The target is a KARI N-terminal Rossmann domain-containing protein from Methanomicrobium, and the sequence used here may represent just one domain of it.

Target sequence: MINRDVLSDYFAQNCGGRIAGVIGYGAEGAVCAECLRGAGINAVVGVRPGPSWERASTAGFEVYFISDAVAMSDIVLITHPPAIFEAIFPRFVRPFLRAGQELWFLDSNCLLLLHPDCPRRDEFALPEGVKIRIVGTDDFC

The site combines a nonpolar patch, formed by the target's Ile19, Val44 and Met72, with an aromatic surface made of Phe65, Phe92 and Phe96. Among and around these lie the acidic Glu62, Asp68 and Asp74 and the basic Arg48, Arg91 and Arg98. The binder is a 77-residue minibinder that meets this surface with its first and third helices.

Starting design: MLTLKEQLEKRRKEGYERFLREHKEELEELEKKMENNPKVSKAELKLFEKLQKKPNTKFFEAFMEFFFYLVDRIFGV

The predicted pose of the binder on its target:
């Protein structure tokens, strides 16, 4: 994870005026949510019920089920490692994506599942008009 | 002008309505299989139909969890 001040500046430069959905609230998800808030970005947290829900709520974030957070957001920020991303994306993220949204990844290894040659390609195919970005970069993939 | 909370709820409702529209055929197929499946109670079928018709944020998460539960049970996914 890059420096918190650098991450907050990155979010301020790239997220302004839009709603960010932080999908996942582990150590890295919490840092992202905190940095978004510190940058003045409207953020919601998308998680399943459980300890992550409690921690995010106690930290003062608006917490929703993953699918709700996806539907609410302009920027869908995936903070999970690839294994968890693989489990949640086809069921809780992909069905609620819409044209004009951006899908951002903290862990670029998640992009291996989106590759055209991946055996599960159809489960991870994005709707038209959804752009992909790796956090920390200036360009879309 | 909408408040942030009002905007979030509007987007939640729109997302639910879009999901129902884009998956209409899949939902109809699931309902047909539920009607003829002895493992699915009449109460479960009624709940699914009610949740599907209520684009209300209080029931959206329940619908998604119930939808995937039924898909797993009926189709083995």
């Amino acid at each position: 994870m890059i420096n918190r001040d650098v991450l907050s500046d990155y979010f301020a430069q790239n997220c302004g005026g839009r709603i960010a959905g932080v999908i996942g609230y582990g150590a890295e998800g919490a840092v992202c949510a905190e940095c978004l808030r510190g940058a003045g970005i409207n953020a919601v947290v998308g998680v399943r019920p459980g300890p992550s829900w409690e921690r995010a709520s106690t930290a003062g974030f608006e917490v929703y089920f993953i699918s709700d957070a996806v539907a609410m957001s302009d920027i869908v920020l995936i903070t999970h490692p690839p294994a968890i991303f693989e489990a949640i994306f086809p069921r809780f993220v992909r069905p609620f994506l819409r044209a004009g949204q951006e899908l951002w990844f903290l862990d670029s290894n998640c992009l291996l599942l989106l590759h055209p040659d991946c055996p599960r390609r159809d489960e991870f195919a994005l709707p038209e008009g959804v752009k992909i970005r790796i956090v920390g970069t200036d360009d879309f993939c | 002008m909408l408040t942030l909370k009002e905007q979030l709820e509007k987007r939640r409702k729109e997302g639910y309505e879009r999901f129902l529209r884009e998956h209409k055929e899949e939902l109809e197929e699931l309902e047909k299989k539920m009607e003829n499946n002895p493992k699915v109670s009449k109460a479960e079928l009624k709940l699914f139909e009610k949740l599907q018709k209520k684009p209300n944020t209080k029931f959206f998460e329940a619908f998604m969890e119930f939808f995937f539960y039924l898909v797993d049970r009926i189709f083995g996914v």

Each variant is made from the running best and compared with it. All structures and outcomes described here are computed predictions, and none has been checked by experiment.

## Variant 1: Phe19Ala and Phe60Leu

With Phe19Ala in helix 1 and Phe60Leu in helix 3, computed binding goes down. In the starting design, the binder's Phe19 rests on the target's Pro95 and Phe96, while its Phe60 lies against the target's Ser67, Asp68 and Phe96. The variant has no reliable bound structure, so its contacts cannot be read. Removing both rings from around the target's Phe96 probably costs nonpolar packing, though the loss cannot be divided between the edits. The starting design remains the running best.

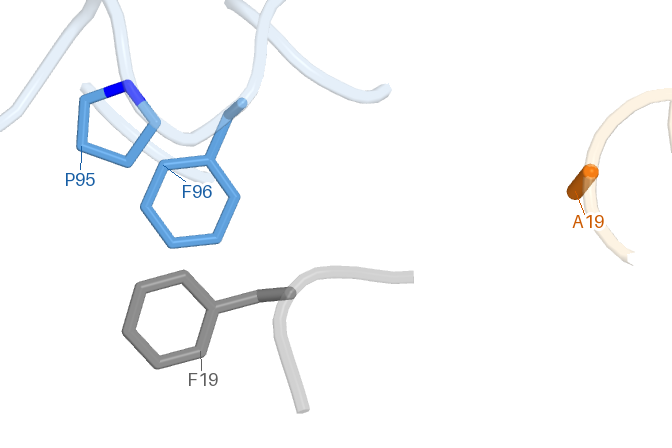
Phe19Ala laid onto the earlier pose beside the target's Pro95 and Phe96, with the old side chain gray, the new one orange and target residues blue. Throughout, dashed lines are the polar contacts of just the one model drawn; the description keeps to bonds found in a majority of the models.

## Variant 2: Met64Leu and Phe68Tyr

Met64Leu and Phe68Tyr, both in helix 3, give a predicted gain. Leucine keeps methionine's contact with the target's Phe96. Tyrosine packs against the target's Arg91 and Phe92, as phenylalanine did, and adds a hydrogen bond to the backbone of Arg91. Gaining a polar contact while keeping the ring is a plausible source of the improvement, but the less flexible leucine may also contribute. Both edits are carried forward.

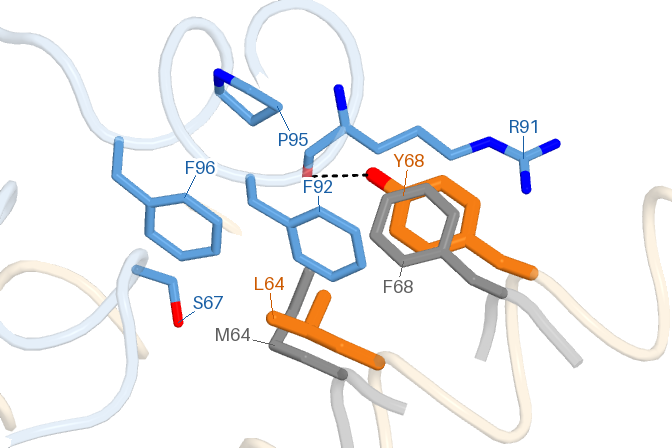
Phe68Tyr and Met64Leu near the target's Arg91, Phe92 and Phe96.

## Variant 3: Gln7Tyr and Gly15Asn

The helix 1 edits Gln7Tyr and Gly15Asn are predicted to be very damaging. Beforehand, the binder's Gln7 only grazes the target's Ile19, and its Gly15 sits at the edge of contact with the target's Ala71 and Phe96. No dependable pose emerges afterward. A glycine facing the target may leave little room for a side chain as large as asparagine, although the new tyrosine could also be responsible. Neither edit is kept.

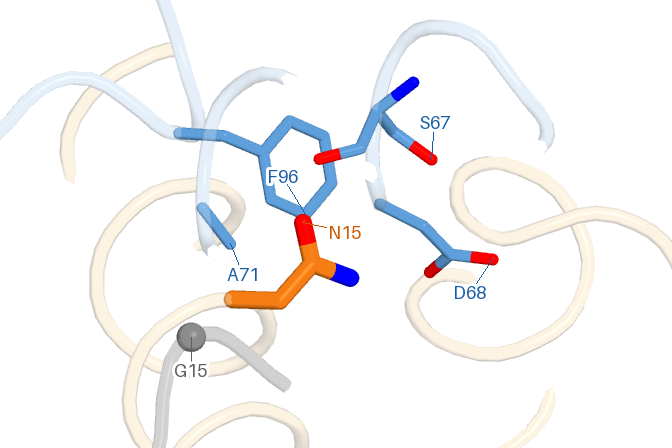
Gly15Asn laid onto the earlier pose near the target's Ala71 and Phe96.

## Variant 4: Leu4Ile and Arg12Tyr

Combining Leu4Ile with Arg12Tyr in helix 1 brings a large predicted loss, and the complex can no longer be modelled with confidence. In the running best, the binder's Leu4 contacts the target's Ile19 and Asn42. Its Arg12 lies along the target's Asp68 and Met72 and forms a salt bridge with that aspartate. Tyrosine cannot supply the positive charge, and isoleucine branches closer to the backbone than leucine, so either edit might disturb the fit. Both are discarded.

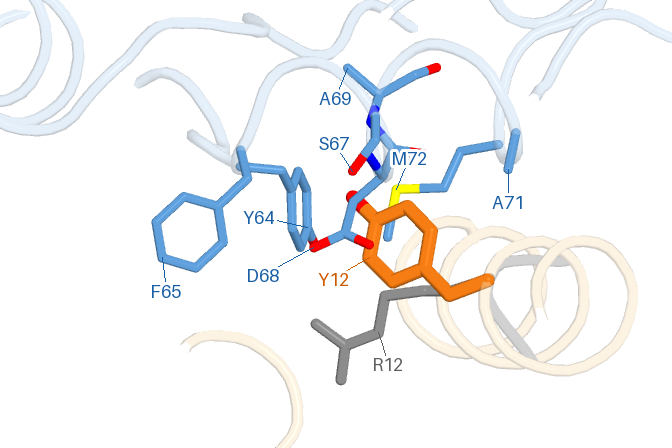
Arg12Tyr laid onto the earlier pose beside the target's Asp68 and Met72.

## Variant 5: Leu8Ile and Glu61Leu

The variant carrying Leu8Ile in helix 1 and Glu61Leu in helix 3 is predicted to bind much more weakly. The binder's Leu8 normally sits on the target's Ile19, Val44 and Met72, and its Glu61 touches the target's Phe65. Leucine next to an aromatic ring looks reasonable, as does isoleucine on a nonpolar patch, yet the pair yields no trustworthy pose. Shape may matter here, but the earlier contacts do not settle the cause. The running best is unchanged.

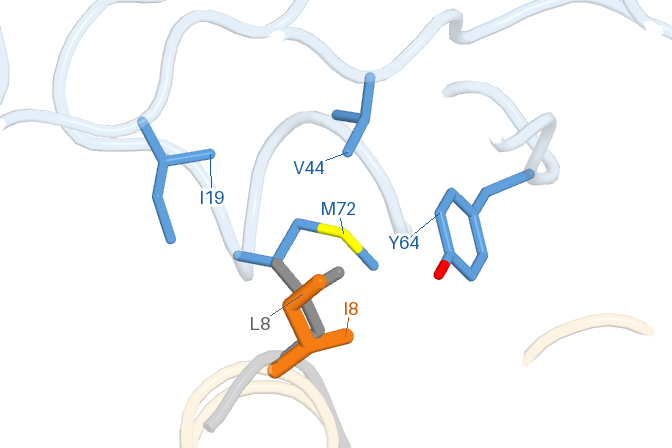
Leu8Ile with the target's Ile19, Val44, Tyr64 and Met72.

## Variant 6: Leu8Arg

With Leu8Arg alone, computed binding falls sharply, and the binder's placement becomes uncertain. The edit replaces a compact hydrocarbon side chain on the target's Ile19, Val44 and Met72 with one ending in a broad, strongly hydrated guanidinium group. That group is probably hard to accommodate on this patch. Leu8 stays.

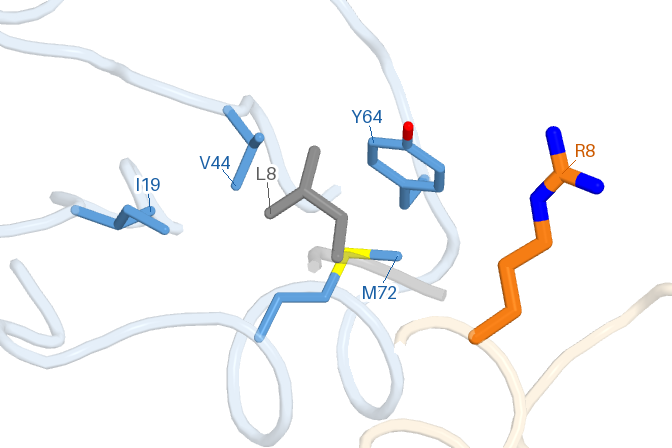
Leu8Arg laid onto the earlier pose against the target's Ile19, Val44 and Met72.

## Variant 7: Glu61Ser

Glu61Ser in helix 3 is predicted to be advantageous. Serine touches the target's Phe65 just as glutamate did, and over in helix 1 the binder's Arg18 gains a hydrogen bond to the backbone of the target's Leu97. In the starting design, Glu61 lay close to the target's Asp68, so removing its negative charge may relieve repulsion and let the binder settle a little differently. This variant becomes the running best.

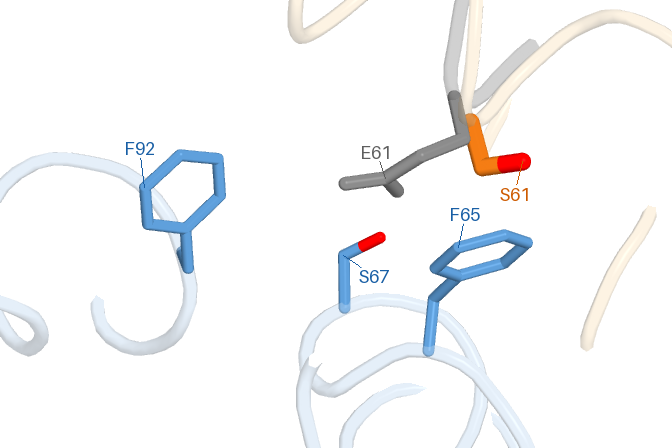
Glu61Ser near the target's Phe65, Ser67 and Phe92.

## Variant 8: Arg11His

A large predicted loss follows Arg11His in helix 1. The binder's Arg11 packs against the target's Met72, hydrogen-bonds to its backbone and forms a salt bridge with the target's Asp74, despite the like charge of the target's Arg98 nearby. The histidine variant has no convincing pose. Being shorter and mostly uncharged, histidine probably cannot reproduce this network, so arginine is retained.

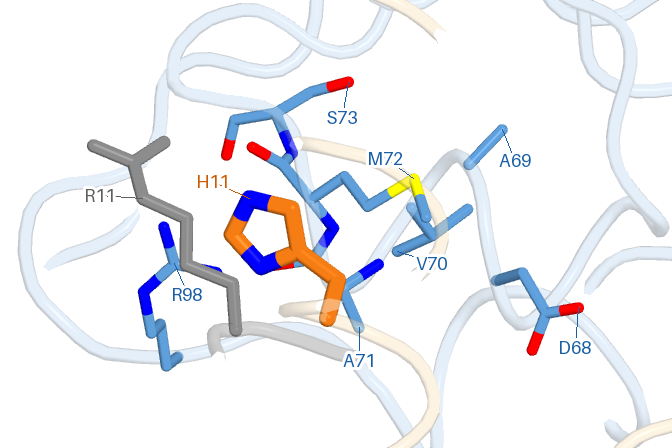
Arg11His laid onto the earlier pose near the target's Met72, Ser73 and Arg98.

## Variant 9: Tyr16Leu and Ser61Glu

When Tyr16Leu in helix 1 is paired with Ser61Glu in helix 3, computed binding goes down. Neither tyrosine nor leucine at binder position 16 holds a steady contact with the target. The restored glutamate still touches the target's Phe65, but the binder's Glu65 loses its salt bridge with the target's Arg48. The result agrees with the earlier preference for serine at position 61, although Tyr16Leu may share the cost. Neither edit is adopted.

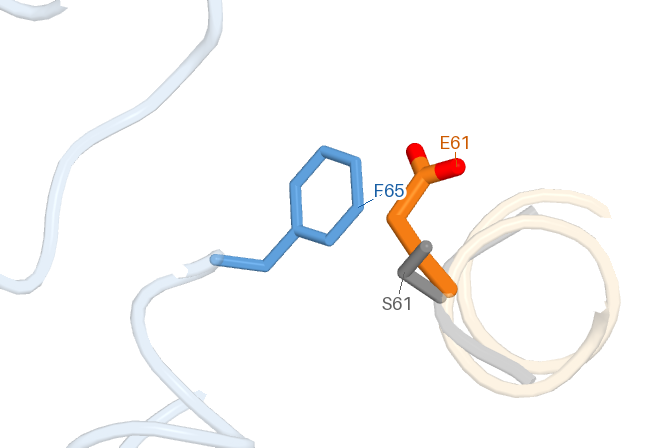
Ser61Glu beside the target's Phe65.

## Variant 10: Arg12Ser

Arg12Ser on its own is predicted to weaken binding greatly, leaving no well-defined complex. Serine is too short to cover the target's Asp68 and Met72 as arginine does, and it has no charge to pair with the aspartate. Together with variant 4, this suggests that position 12 needs arginine's reach, its charge or both. Arg12 is kept.

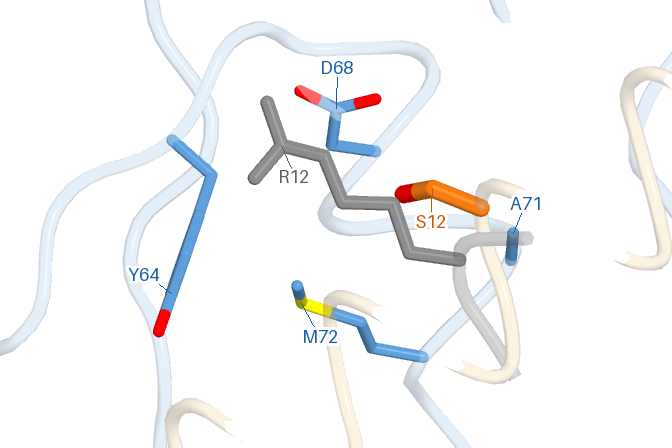
Arg12Ser laid onto the earlier pose near the target's Asp68, Ala71 and Met72.

## Variant 11: Arg18Leu and Phe60Lys

Arg18Leu in helix 1 and Phe60Lys in helix 3 together send computed binding steeply down. In the running best, the binder's Arg18 hydrogen-bonds to the backbone of the target's Pro95, Phe96 and Leu97, and its Phe60 packs against that same Phe96. The variant cannot be placed reliably. Leucine's side chain offers no hydrogen-bond donors, and lysine puts a charge where a ring used to be, so either edit could explain the loss. Both are dropped.

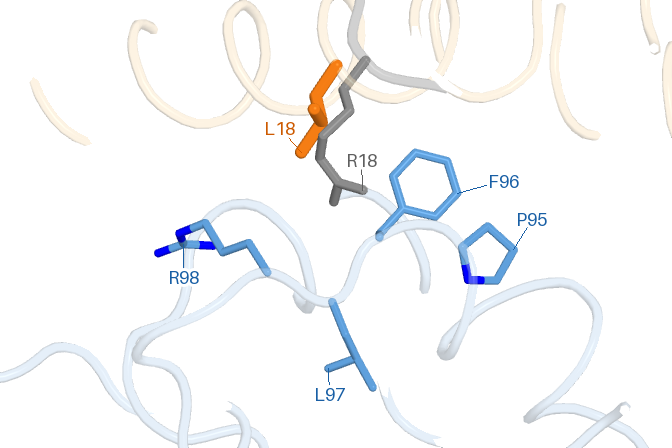
Arg18Leu with the target's Pro95, Phe96, Leu97 and Arg98.

## Variant 12: Tyr16Arg and Glu65Met

With Tyr16Arg in helix 1 and Glu65Met in helix 3, the binder is predicted to bind much more tightly. Where its Tyr16 had no lasting contact, Arg16 forms a salt bridge with the target's Asp68. The binder's Arg12 gives up its own bridge to that residue but keeps its packing. Meanwhile, binder position 65 trades a salt bridge with the target's Arg48 for packing against the target's Phe65.

Methionine's flexible, nonpolar side chain suits an aromatic surface, and Arg16 may be better placed than Arg12 to reach the aspartate. The share of each edit is unknown, and both enter the running best.

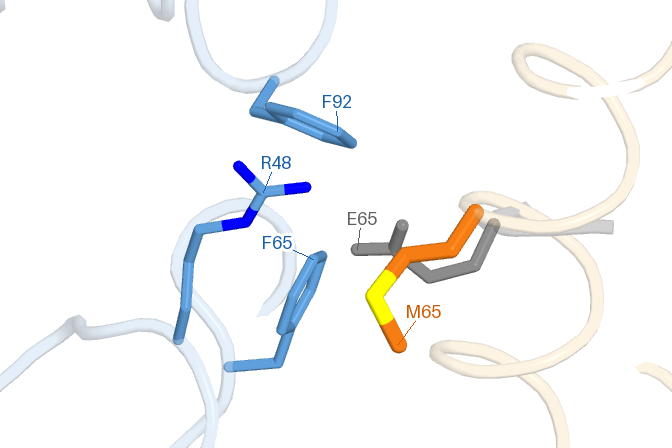
Glu65Met among the target's Arg48, Phe65 and Phe92.

## Variant 13: Tyr68Ala

Tyr68Ala in helix 3 is predicted to be highly damaging. Alanine still touches the target's Arg91 and Phe92, but the ring is gone, along with the hydrogen bond to the Arg91 backbone. New contacts appear elsewhere: the binder's His23, Leu64 and Met65 meet the target's Pro95, Phe65 and Pro49, respectively. These apparently cannot compensate, which shows that additional contacts need not mean a better interface. Tyr68 stays.

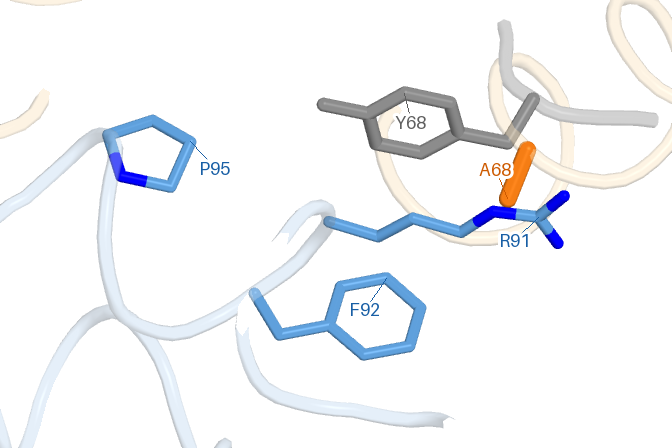
Tyr68Ala beside the target's Arg91, Phe92 and Pro95.

## Variant 14: Leu8Lys and Gly15Ala

Leu8Lys and Gly15Ala in helix 1 are predicted to be tolerated, with essentially no change. Lysine preserves leucine's contacts with the target's Ile19, Val44 and Met72 and adds a salt bridge to the target's Glu62. Alanine, like glycine, only brushes the target's Ala71 and Phe96. The binder's Arg11 now leans on the target's Arg98, and its Arg18 shifts a backbone hydrogen bond from the target's Phe96 to Pro95.

Lysine's slender chain may cross the patch in a way that arginine's broader tip could not in variant 6, although the rest of the binder has also changed since then. The running best stands.

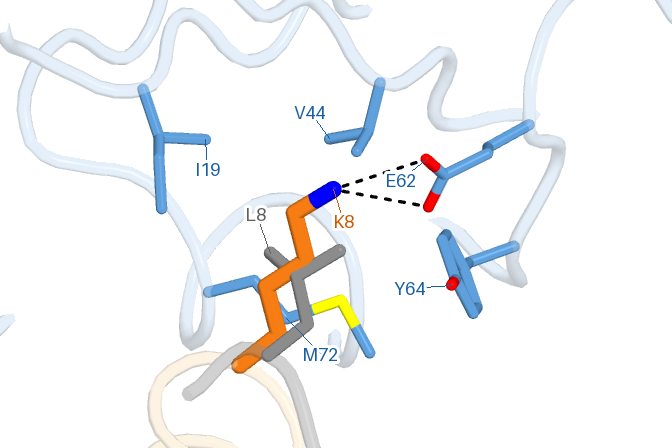
Leu8Lys with the target's Ile19, Val44, Glu62 and Met72.

## Variant 15: Gly15Trp and Arg16Ile

The neighboring edits Gly15Trp and Arg16Ile produce a large predicted loss, with no credible bound arrangement. Isoleucine cannot keep the salt bridge from the binder's Arg16 to the target's Asp68, and tryptophan probably crowds the target's Ala71 and Phe96. Position 15 has accepted alanine, while variants with asparagine or tryptophan fare poorly. That pattern suggests a size limit, though each came with a second edit. Neither edit is carried forward.

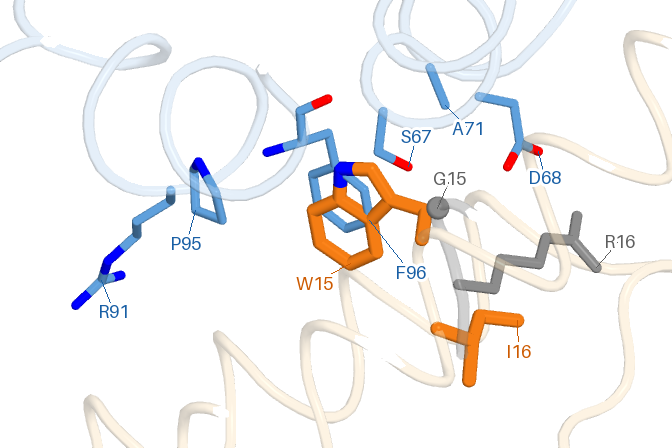
Gly15Trp and Arg16Ile laid onto the earlier pose near the target's Asp68, Ala71 and Phe96.

## Variant 16: Leu8Lys and Ser61Asn

Leu8Lys in helix 1 with Ser61Asn in helix 3 leaves computed binding about level. Lysine again covers the target's Ile19, Val44 and Met72 and reaches its Glu62. Asparagine keeps serine's contact with the target's Phe65, and the binder's Arg18 gains a hydrogen bond to the backbone of the target's Pro95. The extra salt bridge again brings no net predicted gain, perhaps because it is offset by the cost of partly shielding the charges from water. The running best is retained.

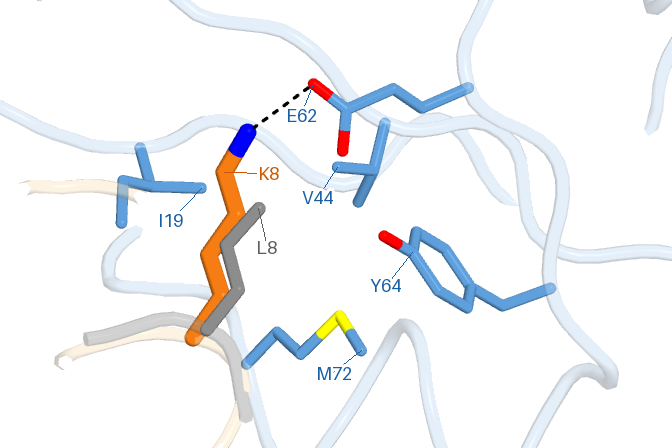
Leu8Lys beside the target's Ile19, Val44, Glu62, Tyr64 and Met72.

## The resulting design

The overall best is variant 12, which carries Tyr16Arg, Glu61Ser, Met64Leu, Glu65Met and Phe68Tyr. It is predicted to bind much more tightly than the starting design, and its interface is modelled with confidence.

Final design: MLTLKEQLEKRRKEGRERFLREHKEELEELEKKMENNPKVSKAELKLFEKLQKKPNTKFFSAFLMFFYYLVDRIFGV

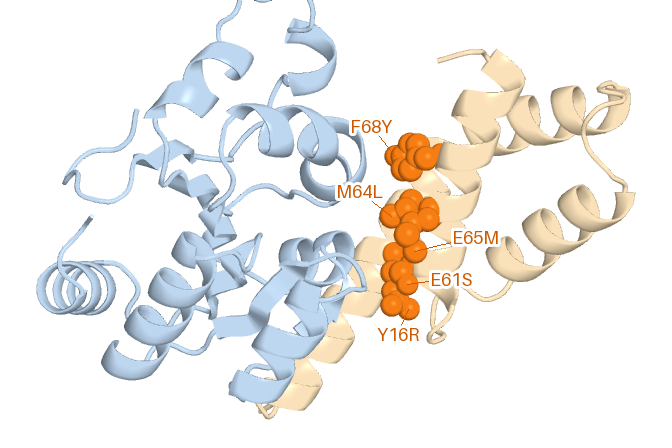
The whole final complex, with the target pale blue, the binder pale orange and the side chains that differ from the start shown as orange spheres.

## What the target asks of a binder

Along helix 1, the predictions favor long, basic side chains. The binder's Arg11 engages the target's Met72 and Asp74, Arg12 packs on the target's Asp68 and Met72, and Arg16 pairs with that Asp68. The binder's Arg18 donates hydrogen bonds to the target's backbone at Phe96 and Leu97. Single edits support arginine at positions 11 and 12, while the evidence for 16 and 18 comes from paired edits. Leucines at binder positions 4 and 8 cover the patch around the target's Ile19, with lysine an acceptable alternative at 8, and position 15 appears to need glycine or alanine.

Against the target's aromatic surface, the predictions favor nonpolar packing from the binder's Phe19, Phe60, Leu64 and Met65, with a small, neutral polar residue such as serine at 61. Tyrosine at binder position 68 supplies both a ring and a hydrogen bond to the backbone of the target's Arg91, whose side chain pairs with the binder's Asp72.

The predictions argue against shortening Arg11 or Arg12, removing the ring at 68, or placing arginine at 8 or glutamate at 61. With less certainty, they also disfavor bulk at 15 and the loss of the binder's rings around the target's Phe96.